Recognition of an ArsR family transcriptional regulator by a nanobody

A tryptophan on a helix near the end of the chain was the most distinctive residue of the site on this ArsR family transcriptional regulator. In the starting complex, several nanobody side chains gathered around it, while the binding loops (CDRs) reached a second helix and nearby strands. All structures and binding effects described here were computed, and none was measured.

Target: MESDRTLSALGNDYNPDILRAADEPHSAQEFSEMLDIPIATCYRRIEELTSAGLLELHDRVLSDEHRRTNVYRREVDEILIRFDGQECNIQITERPEVKNKLDDVWRQIARD

Starting nanobody: QVQLVEYGGGSVQAGGYLRLSCVASGSIFGIILTGWYRQAPGKERELVASIAISGRTSYADSVKGRFTISRDNAKNTVYLQMNSLKPEDTAVYYCAALVISPDGDPYWGQGTQVTVSS

Predicted structure:
Amino acid sequence: MESDRTLSALGNDYNPDILRAADEPHSAQEFSEMLDIPIATCYRRIEELTSAGLLELHDRVLSDEHRRTNVYRREVDEILIRFDGQECNIQITERPEVKNKLDDVWRQIARD
Amino acid sequence: QVQLVEYGGGSVQAGGYLRLSCVASGSIFGIILTGWYRQAPGKERELVASIAISGRTSYADSVKGRFTISRDNAKNTVYLQMNSLKPEDTAVYYCAALVISPDGDPYWGQGTQVTVSS
Repeated sequence: MESDRTLSALGNDYNPDILRAADEPHSAQEFSEMLDIPIATCYRRIEELTSAGLLELHDRVLSDEHRRTNVYRREVDEILIRFDGQECNIQITERPEVKNKLDDVWRQIARD
Repeated sequence: QVQLVEYGGGSVQAGGYLRLSCVASGSIFGIILTGWYRQAPGKERELVASIAISGRTSYADSVKGRFTISRDNAKNTVYLQMNSLKPEDTAVYYCAALVISPDGDPYWGQGTQVTVSS
């Protein structure tokens, strides 16, 4: 099931492009503008990619005092797909910089 | 819009246990992070535990090994199992959630009181 989710996410339109662009953190609106993808589609793709563990909430930024915006970053460096007969195994190597980021986001929320 | 309601608070003696529930309803599409916070009188609100949409969990040092966060997607419910309770755990416990769409401030429950007596 987890392997199926990762393969499905990689095979969906726009998701490879979002993962490449997510080398640096971006908001859903930024992905939409950069990649010329409808904003509603970006939200759905971000949900798919975060559910699969390929993308992660990286930060919440205050680029405008009337707005707090979630920014997302690719969580993975490598995805290794091995076929052995009819079985498929997926190994994911995470980027080192992503650990503890969820704690930082939640600590920011606690202060307000 | 998302509505969060906490259940399971109450009074217990030190060494006891409680399980809190956070039930989400409304437009719950796209919840990416759910967490439990607590606030004791005269103190700042602090993170207790969180669970991401991926299933990854995180805990405050003060509760590691005693508290467990979990999720039941079928019931749109996040739980906090609190074991080995101490008087220091006395607080109002709040559930909070971040959603993908719309971006913005987190949604909060109204809180549930947990009181641990010696």

Numbering runs sequentially along each chain, without an antibody scheme. Every mutation was in the nanobody, and each round was built on and compared with the best design so far.

Round 1. G30A, S54R, S58T and L98I came first. In CDR1, the Gly30 backbone had hydrogen-bonded to target Glu47. In CDR2, Ser54 had grazed target Thr50, Ser51 and Gly53, and Ser58 had bonded to target Asp103, while Leu98 in CDR3 lay against target Arg60 and Ile109. The set amounted to a large downgrade in predicted binding. No reliable pose emerged, leaving the cause unresolved, and the starting design stayed.

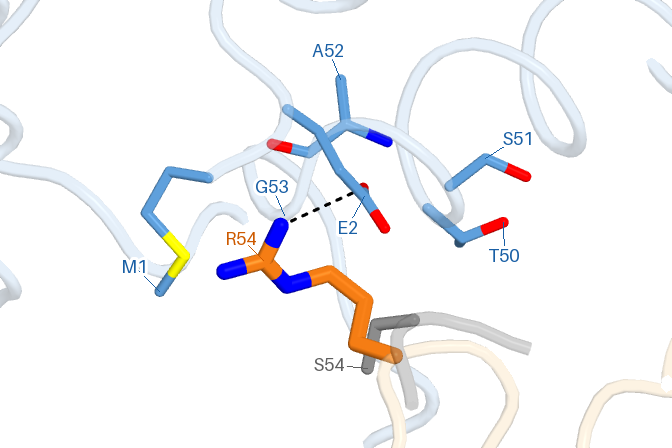
S54R near target Thr50, Ser51 and Gly53, with the old side chain gray, the new one orange and target residues blue. The close-ups each come from a single predicted structure, whose polar contacts are dashed; the text counts only contacts that most of the models share.

Round 2. F29T, G30D, S50E and I53L replaced residues that had touched the target's Glu47 (Phe29 and Gly30), Trp106 (Ser50), and Thr50 and Ser51 (Ile53). With these introduced, predicted binding was far looser. The variant had no dependable placement. Carboxylates beside an acidic residue and a tryptophan ring may have been poorly tolerated, but neither was tested alone.

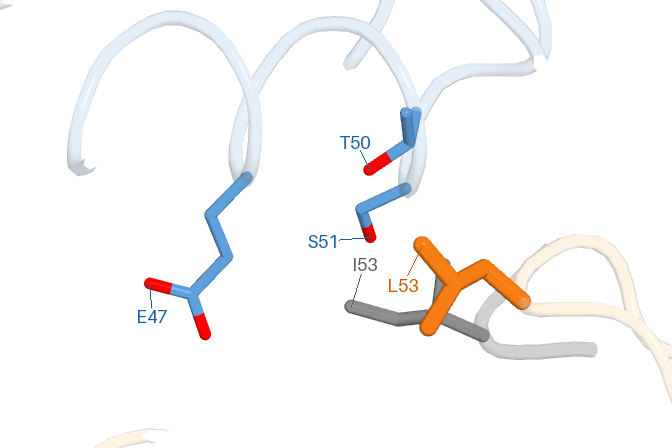
I53L, overlaid on the earlier pose, with target Glu47, Thr50 and Ser51.

Round 3. F29A, T34F, S58T and L98W altered the contacts of Phe29 with target Glu47, Ser58 with target Asp103 and Leu98 with target Arg60 and Ile109. Thr34 had only brushed target Trp106. The mutant looked like a long step backward in the prediction. Its position was uncertain, possibly because one ring had been removed and two added where space was limited.

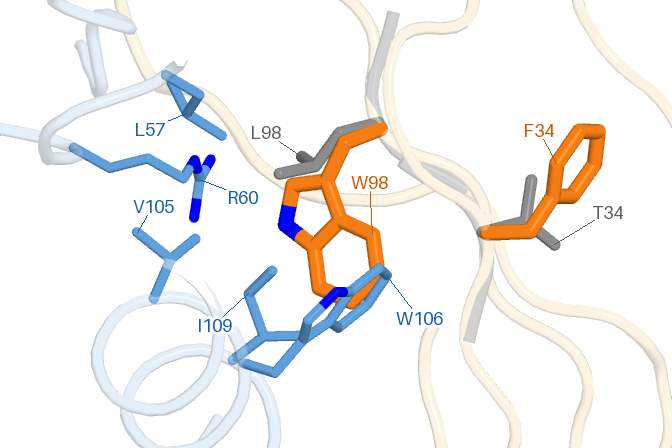
L98W and T34F, overlaid on the earlier pose, with target Arg60, Trp106 and Ile109.

Round 4. L33M, A96W, V99T and G104W came next. Leu33 and Ala96 had rested on target Trp106, Leu33 also on target Leu102, and the backbones of Val99 and Gly104 had bonded to target Asn70 and Arg60, respectively. The computed call was much worse. No trustworthy complex formed, and crowding by tryptophans at two very small positions was a plausible cause.

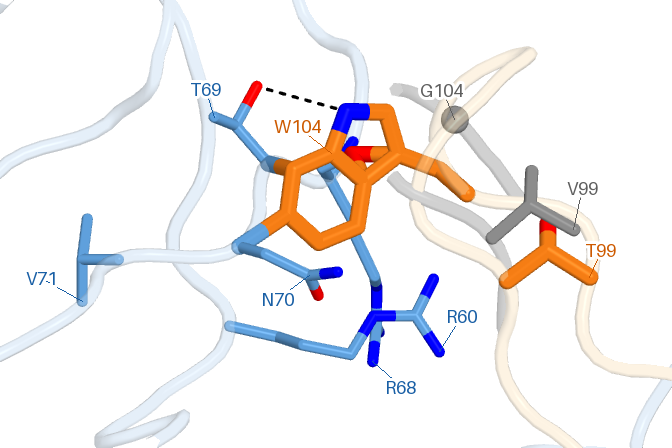
G104W and V99T with target Arg60, Arg68, Thr69 and Asn70.

Round 5. P106Q changed a CDR3 proline that had leaned on target Ile109. The predicted verdict was a gain, and this became the best design so far. Gln106 kept that contact and added a hydrogen bond to target Arg60. Nanobody Ile32 also reached target Thr50, and nanobody Asp103 engaged target Tyr43 and Thr69. The benefit may have come from the amide, the resettled loops or both.

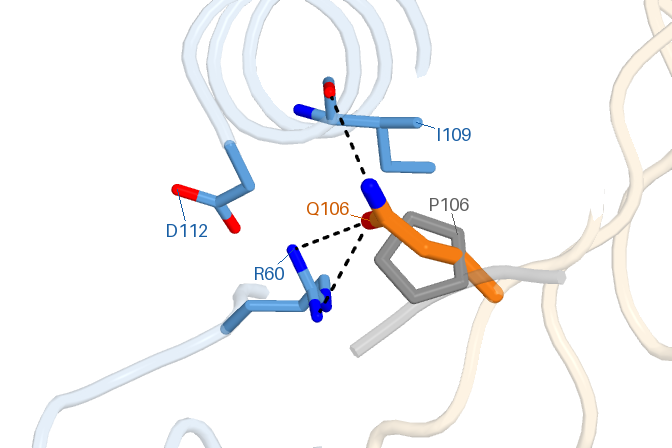
P106Q with target Arg60, Ile109 and Asp112.

Round 6. G104S gave a side chain to the glycine whose backbone had bonded to target Arg60. Once it was made, the modelled interaction was severely undermined, and the mutation was dropped. Ser104 kept the bond and added one to the backbone of target Arg68, but nanobody Asp103 lost its hold on target Tyr43, Thr69 and Asn70. In this version of the loop, the serine apparently gained its contact at a neighbor's expense.

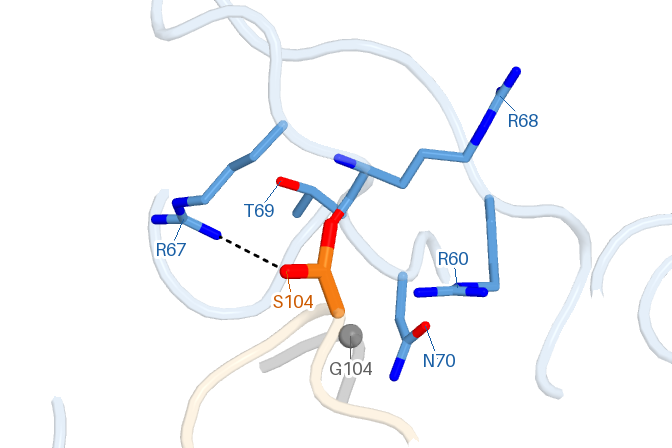
G104S with target Arg60, Arg68, Thr69 and Asn70.

Round 7. G35R, S50N, L98E and S101G were combined. Gly35 had skimmed target Trp106 and Ser50 had bonded to it, Leu98 had lain against target Arg60 and Ile109, and Ser101 against target Tyr43. The combination was a steep downgrade in predicted binding. No credible pose resulted, perhaps because two charges had entered the largely nonpolar region around the target's tryptophan.

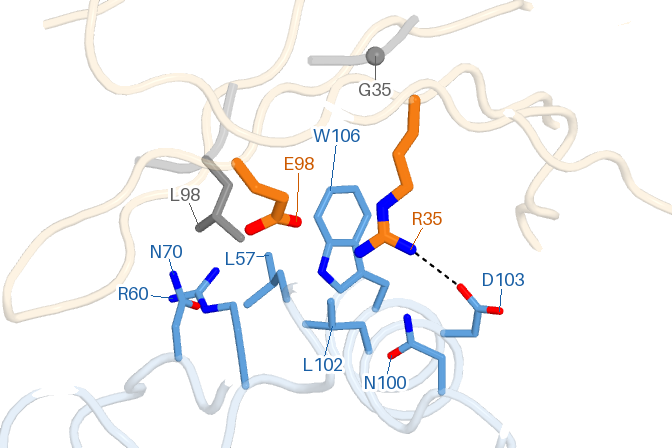
L98E and G35R with target Leu57, Arg60, Leu102 and Trp106.

Round 8. F29Y, I32L, S101G and G104S spanned two loops. Phe29 had touched the target's Tyr43, Arg44 and Glu47, Ile32 its Thr50, Leu57 and Tyr72, Ser101 its Tyr43, and Gly104 its Arg60. With all four introduced, predicted binding was tighter, and they were carried forward. Tyr29 gave up the glutamate contact, and Leu32 kept the same partners. Ser104 now bonded to target Arg60, Asn70 and the Arg68 backbone, while Gly101 drew away from target Tyr43 and nanobody Pro102 moved against it. The glycine may have let the loop accommodate a serine that had been costly alone, although the CDR1 mutations could have contributed.

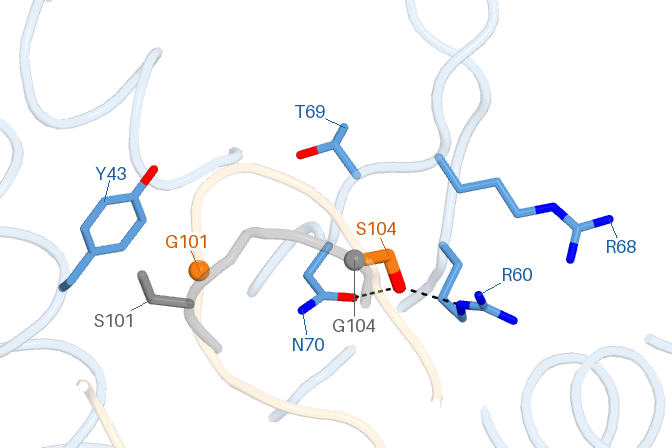
G104S and S101G with target Tyr43, Arg60, Arg68 and Asn70.

Round 9. L32I, L33F, L98K and S104Q followed. Leu32 and Leu33 had shared target Leu57, with Leu33 also on target Trp106. Leu98 had touched target Arg60 and Ile109, and Ser104 had bonded to target Arg60, Arg68 and Asn70. The mutant looked like a major predicted setback. It could not be placed reliably. Lysine might have been repelled by the target's Arg60, and glutamine might have been too long for the serine's niche.

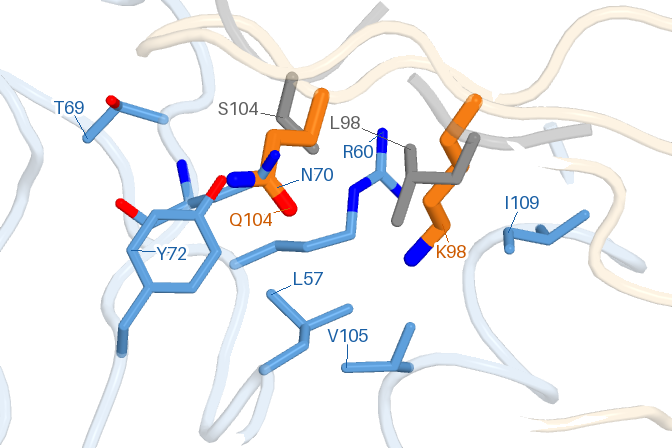
S104Q and L98K, overlaid on the earlier pose, with target Arg60, Asn70 and Ile109.

Round 10. G35F, P102T, S104Q and Q106T replaced the glycine near target Trp106, the proline on target Tyr43, and two hydrogen-bonding partners of target Arg60. The computed call was far worse. The binding geometry was again unresolved. S104Q was common to this round and the previous one, which cast suspicion on it without isolating it.

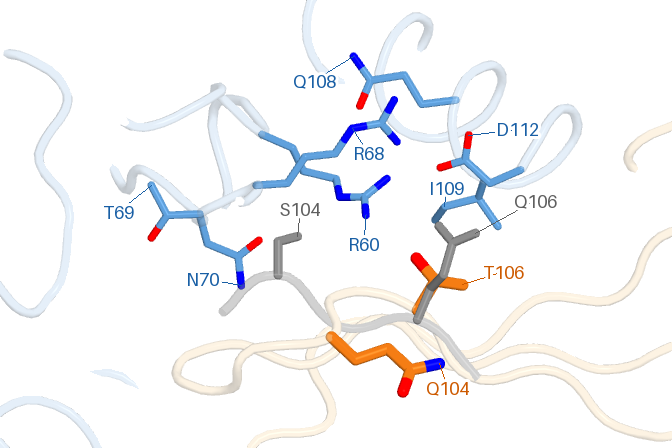
S104Q and Q106T, overlaid on the earlier pose, with target Arg60, Asn70 and Ile109.

Round 11. T34S, I53F, D103W and Q106V were made together. Thr34 had grazed the target's Trp106, Ile53 had covered its Glu47, Thr50 and Ser51, Asp103 had formed a salt bridge with its Arg67, and Gln106 had met its Arg60 and Ile109. The predicted verdict was a loss. Ser34 and Phe53 kept the same partners, Trp103 spread over target Glu65, Arg67 and Thr69, and Val106 retained only the isoleucine. Losing the polar bonds at nanobody positions 103 and 106 may have mattered, though salt bridges formed elsewhere.

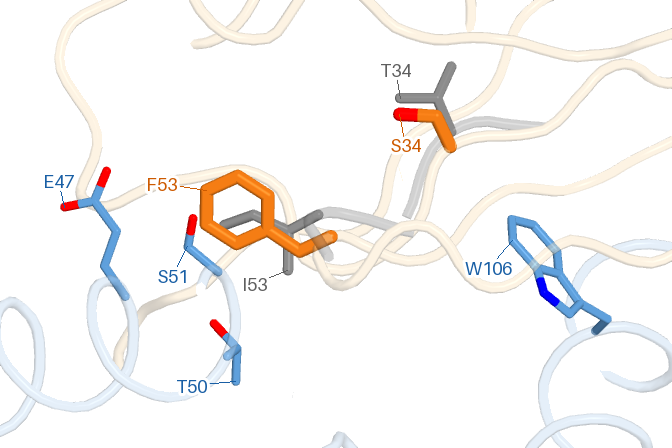
I53F and T34S with target Glu47, Thr50, Ser51 and Trp106.

Round 12. D105N neutralized a CDR3 aspartate that had no persistent partner. Once it was made, the modelled interaction was roughly preserved, and the best design so far stood. Asn105 only brushed target Arg60, while nanobody Ser104 lost a bond to that arginine and gained one to the target's Asn70 backbone. The charge seemed dispensable.

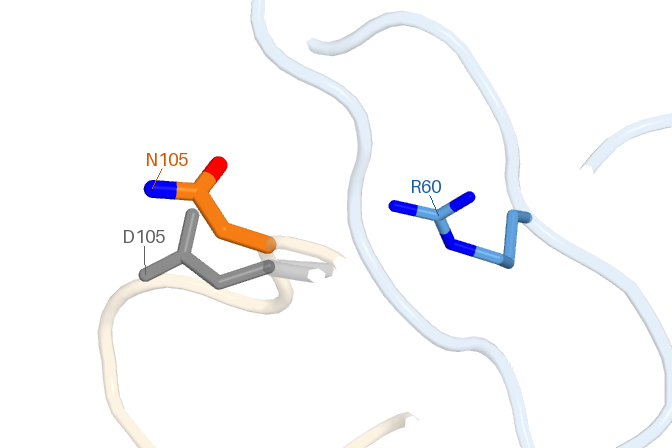
D105N with target Arg60.

Round 13. Y29L, A96V, I100W and P102M centered on target Tyr43, which Tyr29, Ile100 and Pro102 had all touched. Ile100 had also met target Ile46 and Glu47, and Ala96 had skimmed target Ile109. The set was a sharp downgrade in predicted binding. No convincing pose remained, conceivably because so much of the packing around the target's tyrosine had been reshaped at once.

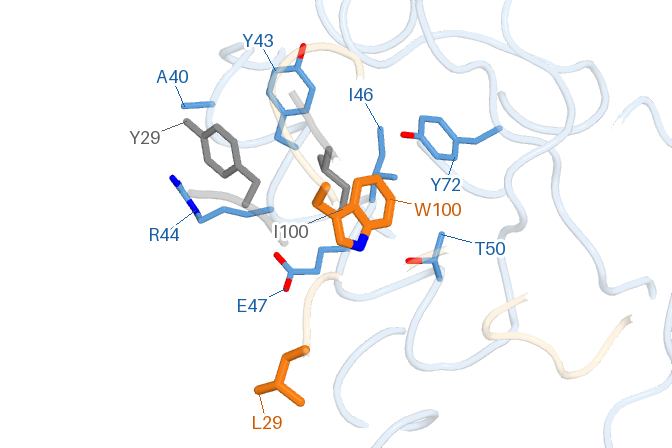
I100W and Y29L with target Tyr43, Arg44, Ile46 and Glu47.

Round 14. D103L replaced the aspartate paired with target Arg67. With leucine introduced, predicted binding was looser. Leu103 hardly reached the arginine, and nanobody Ser104 lost its hydrogen bonds to target Arg60. The leucine apparently offered little in exchange for the salt bridge and unsettled its neighbor.

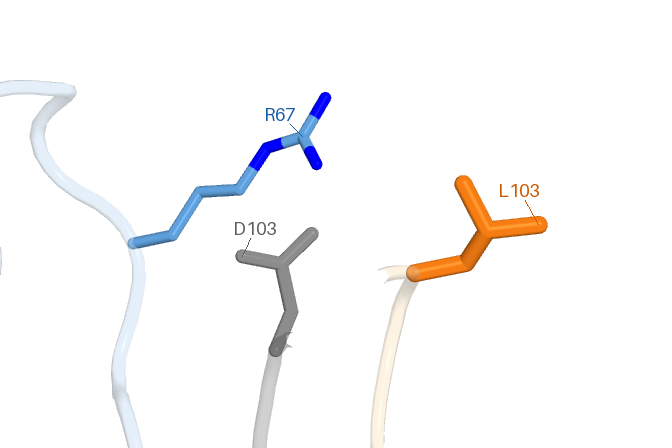
D103L with target Arg67, the earlier nanobody overlaid on the new pose.

Round 15. G101I enlarged the glycine that had lain just within reach of target Tyr43. The mutant looked like a large step backward in the prediction. Ile101 did settle on the tyrosine, but nanobody Pro102 lost that contact and nanobody Val99 lost its backbone bond to target Asn70. The branched side chain probably distorted CDR3.

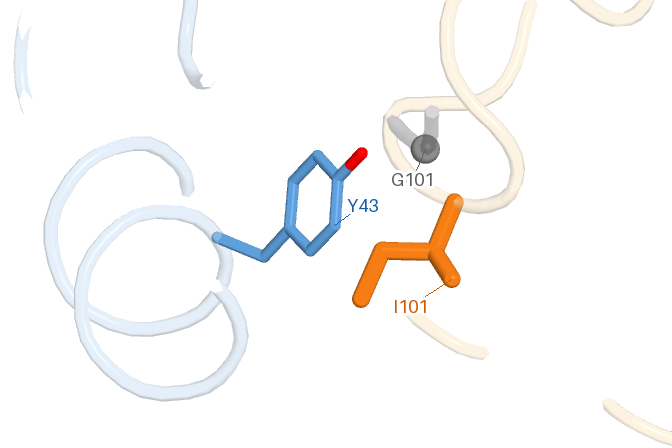
G101I with target Tyr43.

Round 16. A52L, S58G, D105N and Q106P changed three residues without lasting contacts in this design, along with the glutamine on target Arg60 and Ile109. The computed call was better, and all four were kept. Leu52 reached target Leu102 from CDR2, the restored Pro106 lay against target Ile109 and Asp112, and Gly58 and Asn105 had no regular partners. The new leucine pairing was a plausible source of the gain, but was never isolated. Proline's return suggested that the glutamine's hydrogen bond was unnecessary in this setting.

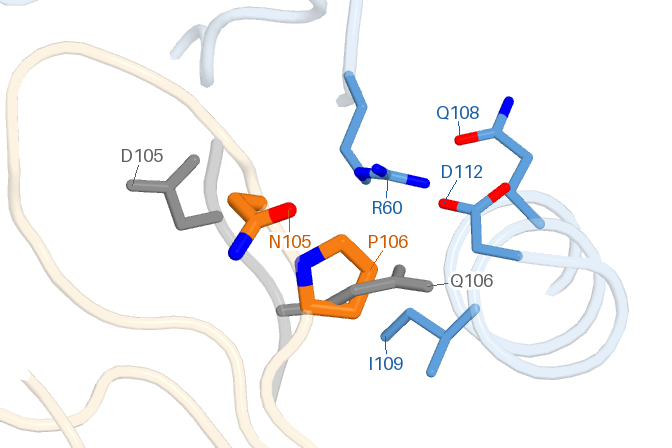
Q106P and D105N with target Arg60, Ile109 and Asp112.

Round 17. D103Y exchanged the aspartate bridging to target Arg67 for an aromatic residue. The predicted verdict was neutral, so aspartate stayed. Tyr103 lay against the arginine, and the backbone of nanobody Pro102 gained a bond to target Thr69. An aromatic ring can interact favorably with a guanidinium group, which may explain why tyrosine substituted where leucine had not.

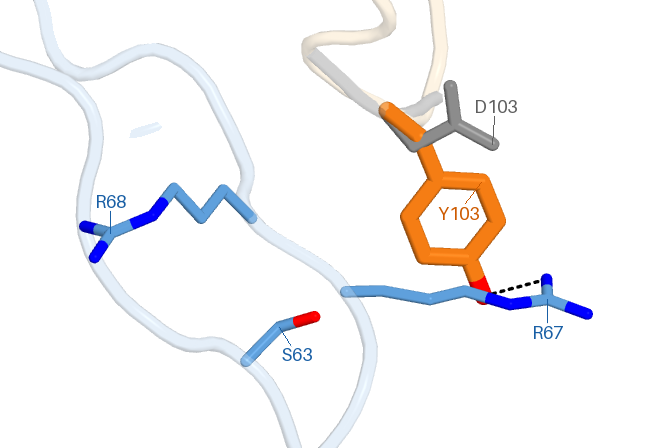
D103Y with target Ser63, Arg67 and Arg68.

Round 18. Y29F, L32I, L98I and V99P were combined. Tyr29 had touched the target's Ala40, Tyr43 and Arg44, Leu32 its Thr50 and Tyr72, and Leu98 its Arg60 and Ile109, while the Val99 backbone had bonded to its Asn70. Once these were made, the modelled interaction was weakened. All those contacts survived and a few appeared, although nanobody Ser104 lost its packing against target Arg68. The contacts did not clearly explain the decline.

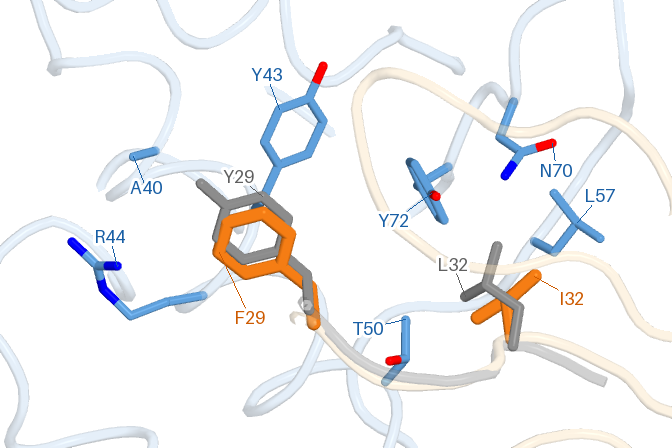
Y29F and L32I with target Tyr43, Arg44, Thr50 and Tyr72.

The best design overall came from round 16 and carried F29Y, I32L, A52L, S58G, S101G, G104S and D105N. It was predicted to bind far better than the starting nanobody, with a confidently modelled interface.

Final nanobody: QVQLVEYGGGSVQAGGYLRLSCVASGSIYGILLTGWYRQAPGKERELVASILISGRTGYADSVKGRFTISRDNAKNTVYLQMNSLKPEDTAVYYCAALVIGPDSNPYWGQGTQVTVSS

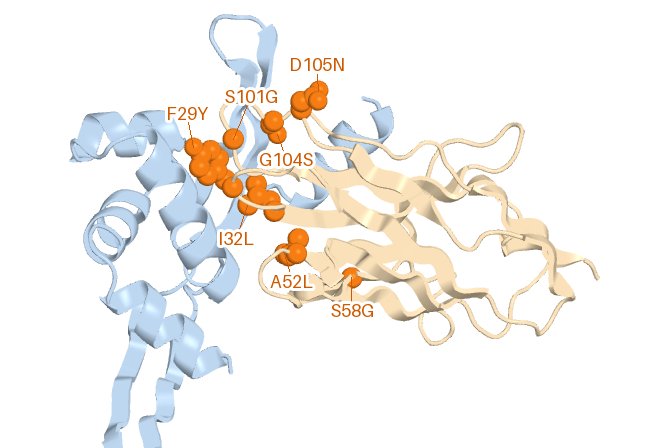
The final complex, with the target pale blue, the nanobody pale orange and side chains that differ from the start as orange spheres.

The predictions favored a largely nonpolar cradle for the target's Trp106, Ile109 and Leu102, supplied by nanobody Leu33, Tyr37, Leu47, Ser50, Leu52, Leu98, Pro106 and Trp108. On the helix bearing target Tyr43 and Thr50, they favored an aromatic residue at nanobody position 29 and aliphatic residues at 32, 53 and 100. Along the target's strands, they favored backbone bonding from nanobody position 99, aspartate or tyrosine at 103 facing target Arg67, and serine at 104 when accompanied by glycine at 101 and the CDR1 changes. They disfavored isoleucine at nanobody position 101, leucine at 103 and serine at 104 introduced alone. Large or charged additions around the target's tryptophan, and side chains larger than serine at nanobody position 104, also appeared best avoided, though they were tried only in combination.